Q: The target is a DUF2960 domain-containing protein from Ferrimonadaceae.

Target sequence: MALKLQYTYKGHTKVVGYANDKHHSMFEAAAAAEGLDLKRYQMLEQQVQMSTRDKKAHRDFRDNYFRDLGFSDIQVIRDEA

Starting antibody Fv, numbered sequentially along each chain: VH: DVQLQESGPSLVKPSQTLSLTCSVTGDSSLLIFYSWIRKFPGNRLEYMGYVDWDGKAKYNPSLKSRISITRDTSKNQYYLDLNSVTTEDTATYYCANIALGYWGQGTLVTVSA VL: DIVLTQSPATLSVTPGNSVSLSCRASQSVSNKLHWYQQKSHESPRLLIKYASERASGIPSRFRGRGRGTRFRLSINSVETEDFGMYFCQQNSRFPLTFGGGTKLEIK

Predicted starting complex, target first:
Amino acid sequence: MALKLQYTYKGHTKVVGYANDKHHSMFEAAAAAEGLDLKRYQMLEQQVQMSTRDKKAHRDFRDNYFRDLGFSDIQVIRDEA
Amino acid sequence: DVQLQESGPSLVKPSQTLSLTCSVTGDSSLLIFYSWIRKFPGNRLEYMGYVDWDGKAKYNPSLKSRISITRDTSKNQYYLDLNSVTTEDTATYYCANIALGYWGQGTLVTVSA
Amino acid sequence: DIVLTQSPATLSVTPGNSVSLSCRASQSVSNKLHWYQQKSHESPRLLIKYASERASGIPSRFRGRGRGTRFRLSINSVETEDFGMYFCQQNSRFPLTFGGGTKLEIK
């Protein structure tokens, strides 16, 4: 089974190959597919990691950041044989 | 570059509310968490709580709803209110962004009759 | 709350020698253990994140290691500017907690 990454970026839906061991997350993979630099995201995200254990806060920060970059509907999908 | 500075009274009477302000200068867009930590005589540090980028706060249960941490983003200021203080609340109080290692200089607050 | 126990409470050393400071957690904190230095009349300074990652601008003579419940901070060839208090801090479980500190002083 091959994994694919589906996402919408600035209104355009794309599907690309997804190698789970190449990126830490589907969000990192989507940003890489669009050639985006995540240095600022990583600096802000480490504050969430070090300051709170609240899982909702972690998800909300990530989801809001990627939405503000122009992403929506980031998901991993499988090719069915 | 970011700087944090605490301000407020250095002396508070028992049963009163201790109110401190953390003023942030520099590129505050880099900071999304603001914490209060205090250091008691004898060098014991206690994490008091935080307020996040969304205005949500979380507090150390040891402070039993005596604590409020709030923000005014238009002023780049963050506030600590600690109600019903006793002499055991005497400490140096710091505002900080723990993850990035930015700490204020600290302000000593003495609670005394 | 996770209790962090630091030892020794005081460590006397001649500049140029190396030291190792201990921090033990009451339950596993994985790698979520950080080290701070606080000199007299100064604010805490972040030294080590996530057990072993030096914070920006921290000299290589500071090295951290450990995982789970046992952690150490090593200072190779202690310099006169290194004397002061050292605290460990965990963020594995809220509230964040600090160790009681180790005072590093000149012998």

A: All structures and changes in binding described here are computed predictions, not measurements.

Q: What does VL H34F, in CDR-L1, do?

A: It is predicted to destabilize the complex. Phenylalanine rests against target M50 as histidine does, but VH F33 and Y50 lose hold of target T52. The local contact does not explain the loss, though histidine's polar ring may suit this site better.

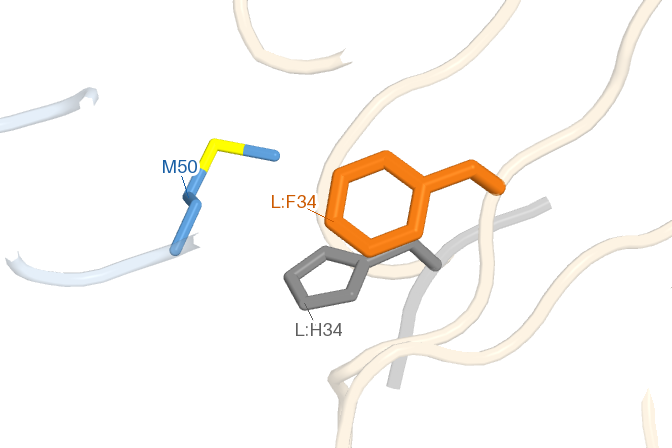
VL H34F is shown beside target M50, with the old side chain gray, the new one orange and target residues blue. These views use one predicted model apiece and draw its polar contacts as dashes; the text follows the consensus of the predictions, so the two can differ.

Q: What about VH S29Q, L31G and L100F with VL R93Q?

A: Predicted binding is about unchanged, so the template, the best design so far, stays. VH Q29 gives up serine's hydrogen bonds to target R40, while VH F100 keeps target Q47 and trades Q46 for M43. VH 31 and VL 93 have little contact to lose. Small effects may be cancelling.

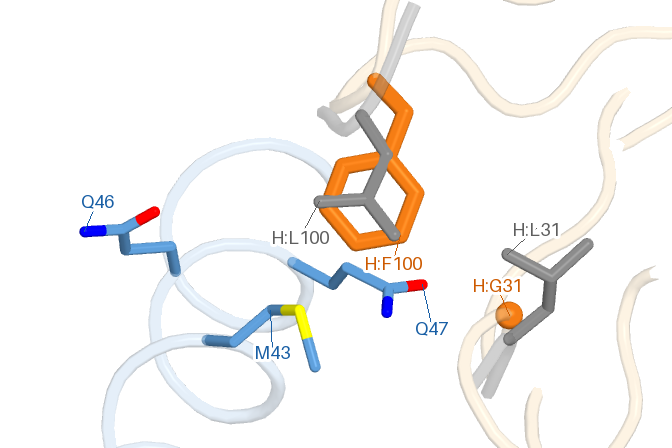
VH L100F and L31G are shown with target M43, Q46 and Q47.

Q: How do VH S29I, F33M and Y50V fare with VL L96M?

A: They are expected to reduce affinity, and the variant cannot be placed reliably on the target. In the template, VH F33 covers target Q47, V48, S51 and T52, while the VH S29 and Y50 side chains can hydrogen bond at target R40 and T52. Losing both aromatic rings and both hydroxyls may be the cost, but no edit is isolated.

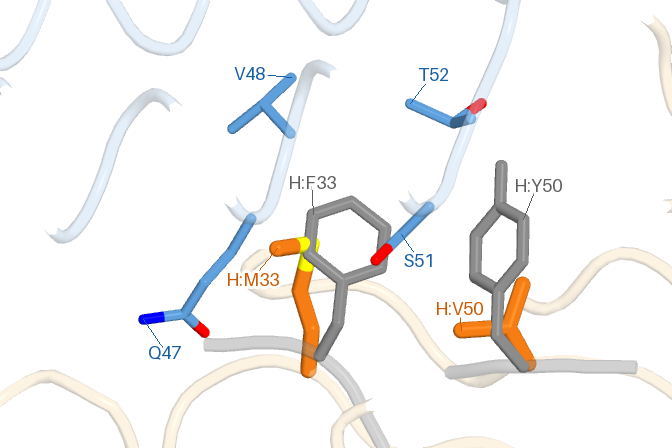
VH F33M and Y50V are laid onto the template's pose near target Q47, V48, S51 and T52.

Q: And VH F33S, W53L and L100N with VL N91T?

A: The result is a large predicted loss, with no dependable binding geometry. In the template, VH W53 meets target V48, A57 and F61, and VH L100 lies along target Q46 and Q47. Shrinking the rings at VH 33 and 53 while making VH 100 polar plausibly strips away too much hydrophobic surface.

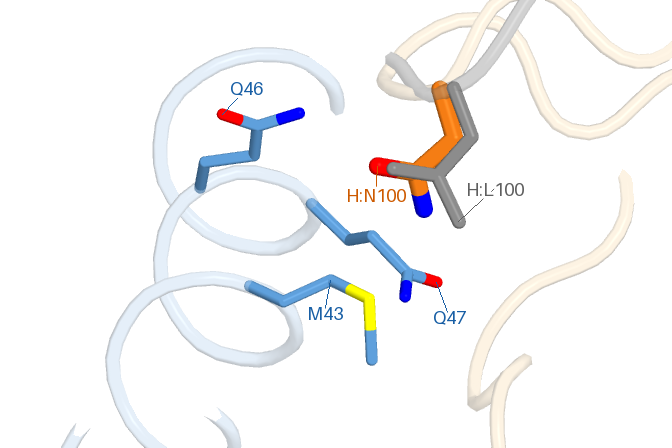
VH L100N is laid onto the template's pose beside target M43, Q46 and Q47.

Q: What happens with VL N91V alone, in CDR-L3?

A: Affinity is expected to stay about level. Asparagine hydrogen bonds to the backbone of target Q49 and M50, whereas valine keeps only the packing against M50. Those bonds seem dispensable, although shifts around CDR-H1 could be compensating.

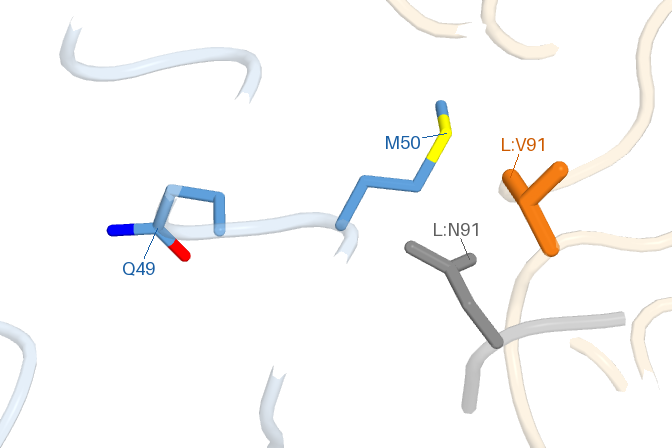
VL N91V is shown with target Q49 and M50.

Q: What comes of VH L31N and A99Q with VL K49G and N91Y?

A: They are predicted to diminish binding sharply, and the pose is uncertain. In the template, VH A99 and VL N91 both adjoin target M50, so larger side chains might crowd it. Glycine also removes the VL K49 side chain, a framework contact that hydrogen bonds to target Q46 and flanks M50. Any of these could contribute.

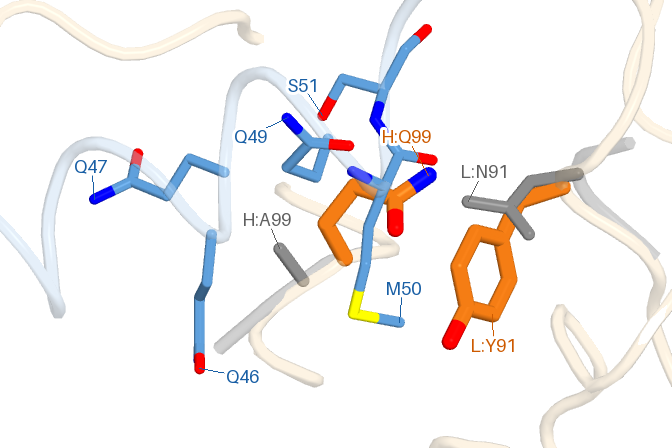
VH A99Q and VL N91Y are laid onto the template's pose among target Q46, Q47, Q49, M50 and S51.

Q: Where do VH L30F and L31D with VL N91S and F94M lead?

A: To a large predicted loss, without a trustworthy pose. In the template, VH L30 leans on target M43 and its backbone bonds to Q47, so a bulkier ring or a neighboring charge might disturb that fit. VL N91S shortens a contact with target M50, and VL F94 only grazes target R53. The cause remains unresolved.

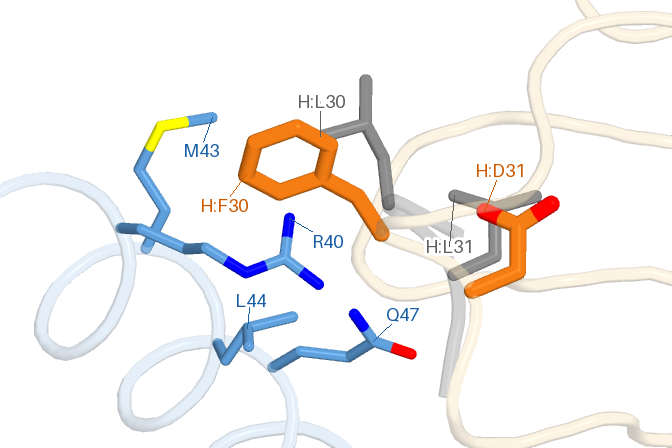
VH L30F and L31D are shown with target R40, M43, L44 and Q47.

Q: What does VH L31Y do on its own?

A: It leaves predicted binding much as it is. Tyrosine, like leucine, only brushes target Q47. Nearby contacts reshuffle, but this CDR-H1 side chain appears to contribute little directly.

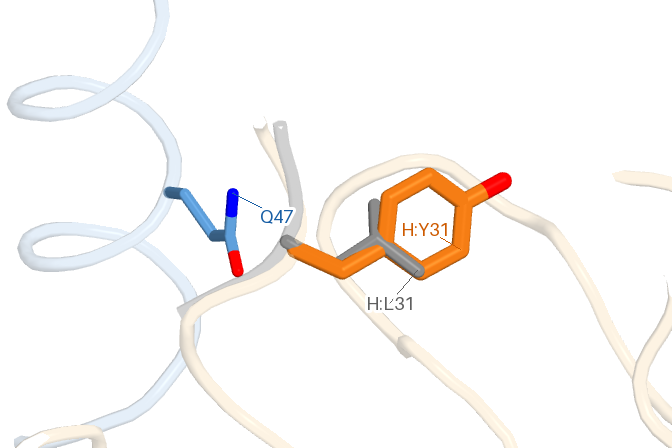
VH L31Y is shown near target Q47.

Q: And its neighbor, VH I32S?

A: This edit is expected to reduce affinity. Isoleucine nestles against target L44, Q47 and F61. Serine keeps the backbone bond to Q47 and adds hydrogen bonds to Q47 and the L44 backbone, but loses the packing. Polar bonds apparently cannot replace nonpolar bulk on this hydrophobic patch.

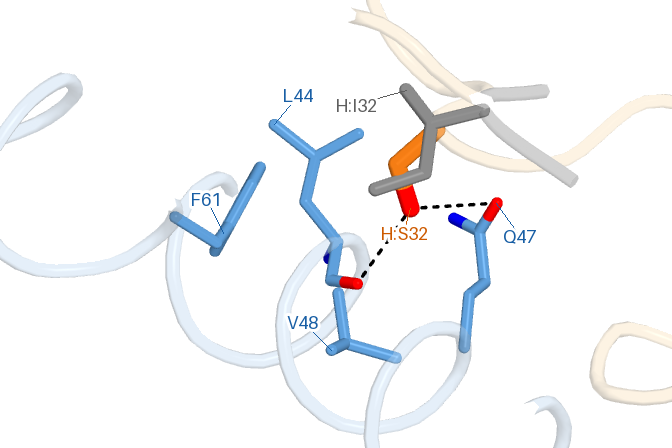
VH I32S is shown with target L44, Q47, V48 and F61.

Q: How does VL L96H, in CDR-L3, turn out?

A: It is predicted to stabilize the complex, and the variant becomes the template. Leucine hardly reaches target M50, whereas histidine sits against target S51, whose hydroxyl may suit a polar ring. Elsewhere, VH D27 gains a salt bridge with target R40 and the VH F33 backbone bonds to target Q47. The VH F33 and Y50 contacts with target T52 disappear, so they seem not to be essential.

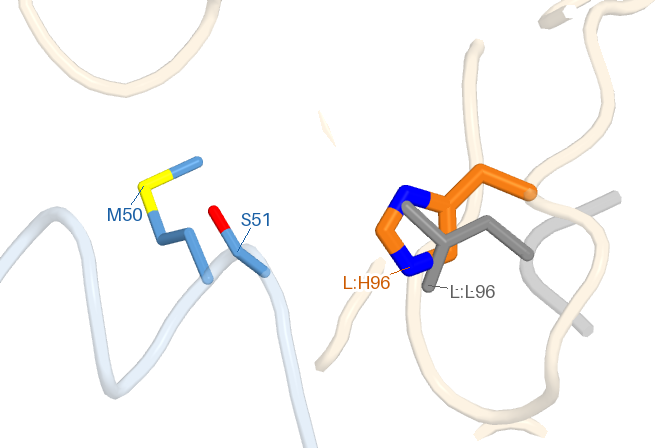
VL L96H is shown with target M50 and S51.

Q: On that template, what does VH F33Y do?

A: No clear change in binding is predicted, and the edit is not kept. Tyrosine reproduces the packing against target Q47, V48 and S51 and the backbone bond to Q47. The ring seems to do the work, with the hydroxyl finding no new partner.

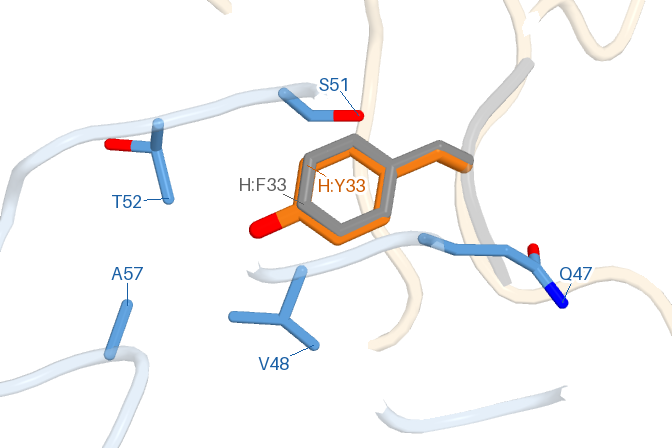
VH F33Y is shown with target Q47, V48, S51, T52 and A57.

Q: What if VH F33Y comes with VL K32R, N91S and S92N?

A: That combination is predicted to boost binding, and all four edits enter the template. VL R32 is still near the like charge of target R53, but now lies against it and hydrogen bonds to the target Q49 backbone. Arginine's flat guanidinium can stack and donate bonds in ways lysine cannot. VL N92 hydrogen bonds to target R53 in place of serine's backbone bond, and VL S91 keeps its packing with target M50 but not its hydrogen bond.

VH Y33 keeps the old contacts and is neutral alone, so the VL edits probably drive the gain, though their shares are unknown.

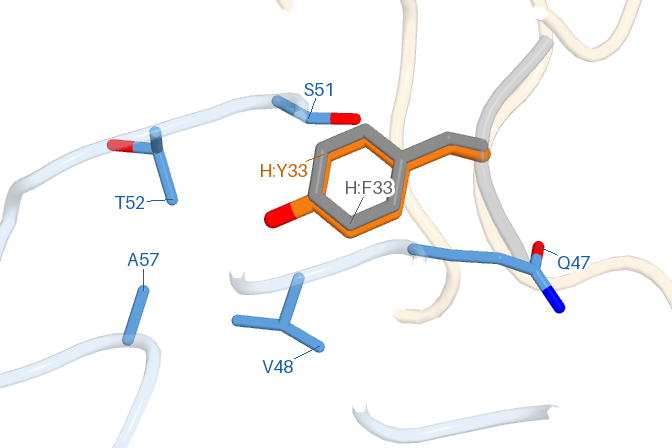
VH F33Y is shown amid target Q47, V48, S51, T52 and A57.

Q: What about VH S29N, L31D and K56A with VL R32G?

A: They are predicted to destabilize the complex greatly. VL G32 loses arginine's contacts with target Q49 and R53. VH N29 holds target R40 through its backbone, VH D31 stays marginal, and the salt bridge from VH D27 to target R40 vanishes. VH K56A removes a repulsion with the target's own K56, but any relief is outweighed. The missing arginine is a likely contributor, though it is not isolated.

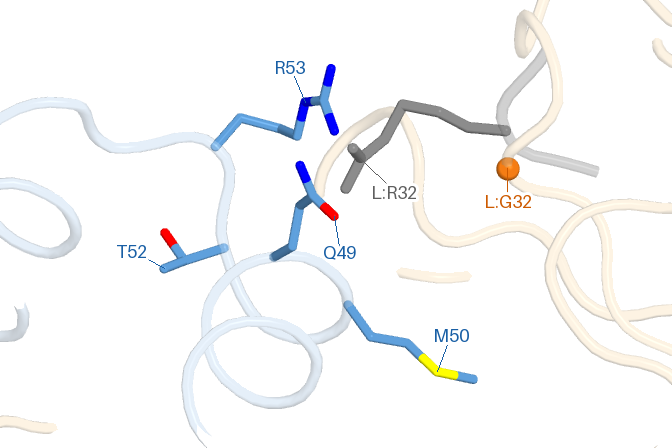
VL R32G is shown with target Q49, M50, T52 and R53.

Q: What is the effect of VH I98L, in CDR-H3?

A: Predicted affinity hardly moves, and the template stands. Both isomers only skim target M50, so the different branching probably has little to act on.

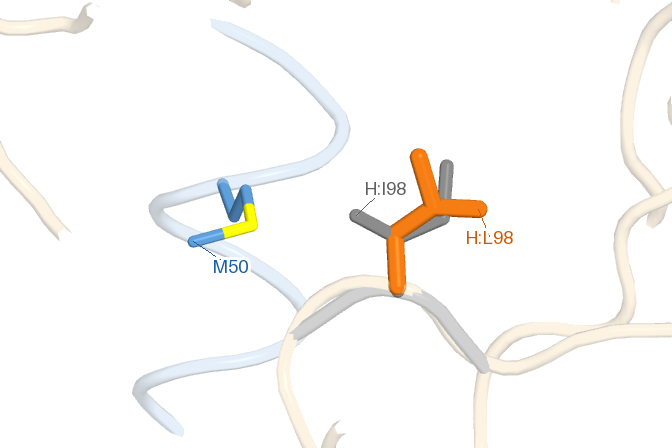
VH I98L is shown near target M50.

Q: How do VH L30W and A99L fare with VL S91R and N92K?

A: Together they are expected to reduce affinity severely. VH W30 and L99 add bulk without finding new partners. VL R91 loses close packing with target M50, and VL K92 replaces a hydrogen bond to target R53 with a like charge. The salt bridge to target R40 and the VH Y33 backbone bond to target Q47 also go. Crowding and repulsion are both plausible causes.

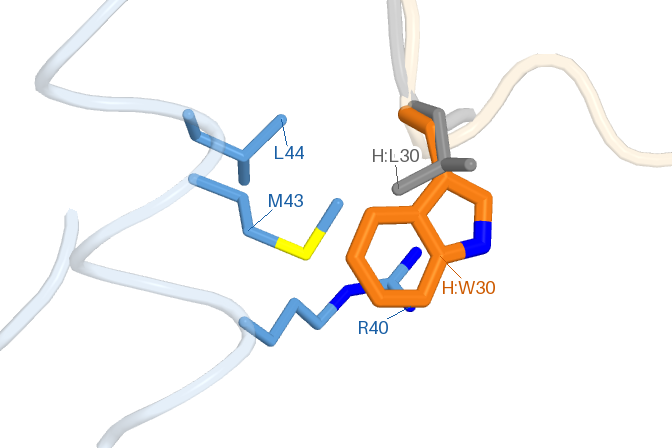
VH L30W is shown with target R40, M43 and L44.

Q: And VH L31I, W53Y, G55D and I98L?

A: They bring a predicted gain, and the variant becomes the template. In CDR-H2, VH Y53 keeps target F61 but releases V48 and A57. VH D55 makes no stable contact, and VH I31 and L98 remain peripheral. VH A99 gains packing with target Q46, and VH K56 is no longer close to target K56. The aspartate may help offset positive charge there, but the contacts do not clearly explain the gain.

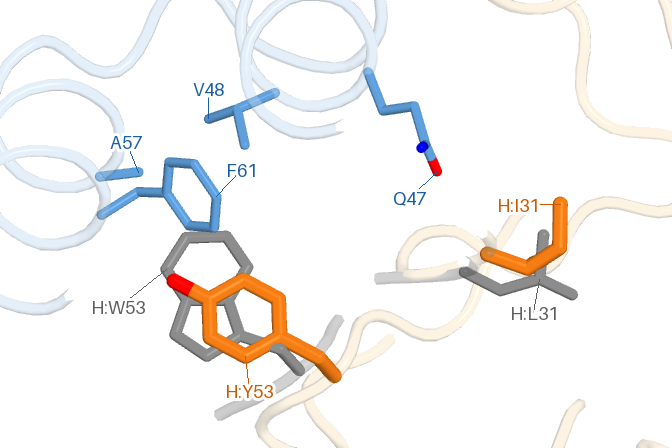
VH W53Y and L31I are shown with target Q47, V48, A57 and F61.

Q: Which design is best overall?

A: That last variant, which is expected to enhance affinity greatly over the start and has a confidently modelled interface. It carries VH L31I, F33Y, W53Y, G55D and I98L with VL K32R, N91S, S92N and L96H.

Final sequence: VH: DVQLQESGPSLVKPSQTLSLTCSVTGDSSLIIYYSWIRKFPGNRLEYMGYVDYDDKAKYNPSLKSRISITRDTSKNQYYLDLNSVTTEDTATYYCANLALGYWGQGTLVTVSA VL: DIVLTQSPATLSVTPGNSVSLSCRASQSVSNRLHWYQQKSHESPRLLIKYASERASGIPSRFRGRGRGTRFRLSINSVETEDFGMYFCQQSNRFPHTFGGGTKLEIK

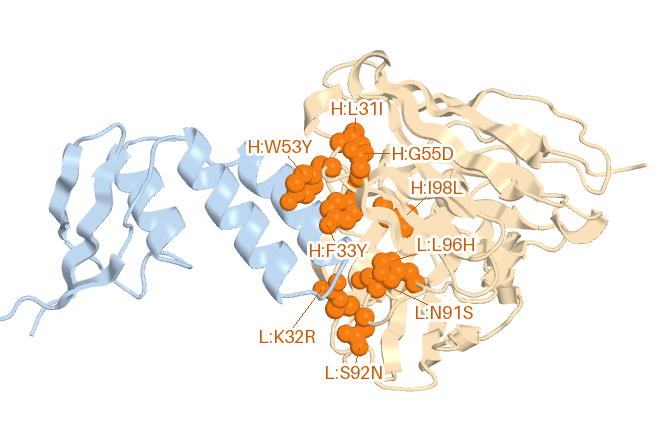
The whole final complex is shown with the target pale blue, the binder pale orange and side chains that differ from the start as orange spheres.

Q: What does this target want from a binder?

A: The predictions favor a close, largely nonpolar fit along the target helix from R40 to S51. VH L30 and I32 supply aliphatic bulk against target M43, L44 and F61, with aromatic rings at VH 33 and 53 alongside. Target Q47 takes hydrogen bonds from the CDR-H1 backbone and VH N97, with VH A99 and L100 pressed against it. Target M50 is cradled by VH A99 and VL H34, K49 and Y50, and histidine at VL 96 is favored beside target S51.

At the edges, the best design meets target R40 with the acidic VH D27 and the hydroxyl of VH S29, and target R53 with arginine at VL 32 and a neutral amide at VL 92.

Single edits argue against serine at VH 32 and phenylalanine at VL 34. Less certainly, since the evidence comes from combined edits, the predictions disfavor losing the ring at VH 33, enlarging VH 30, VH 99 or VL 91, or placing aspartate at VH 31, glycine at VL 32 or 49, or lysine at VL 92.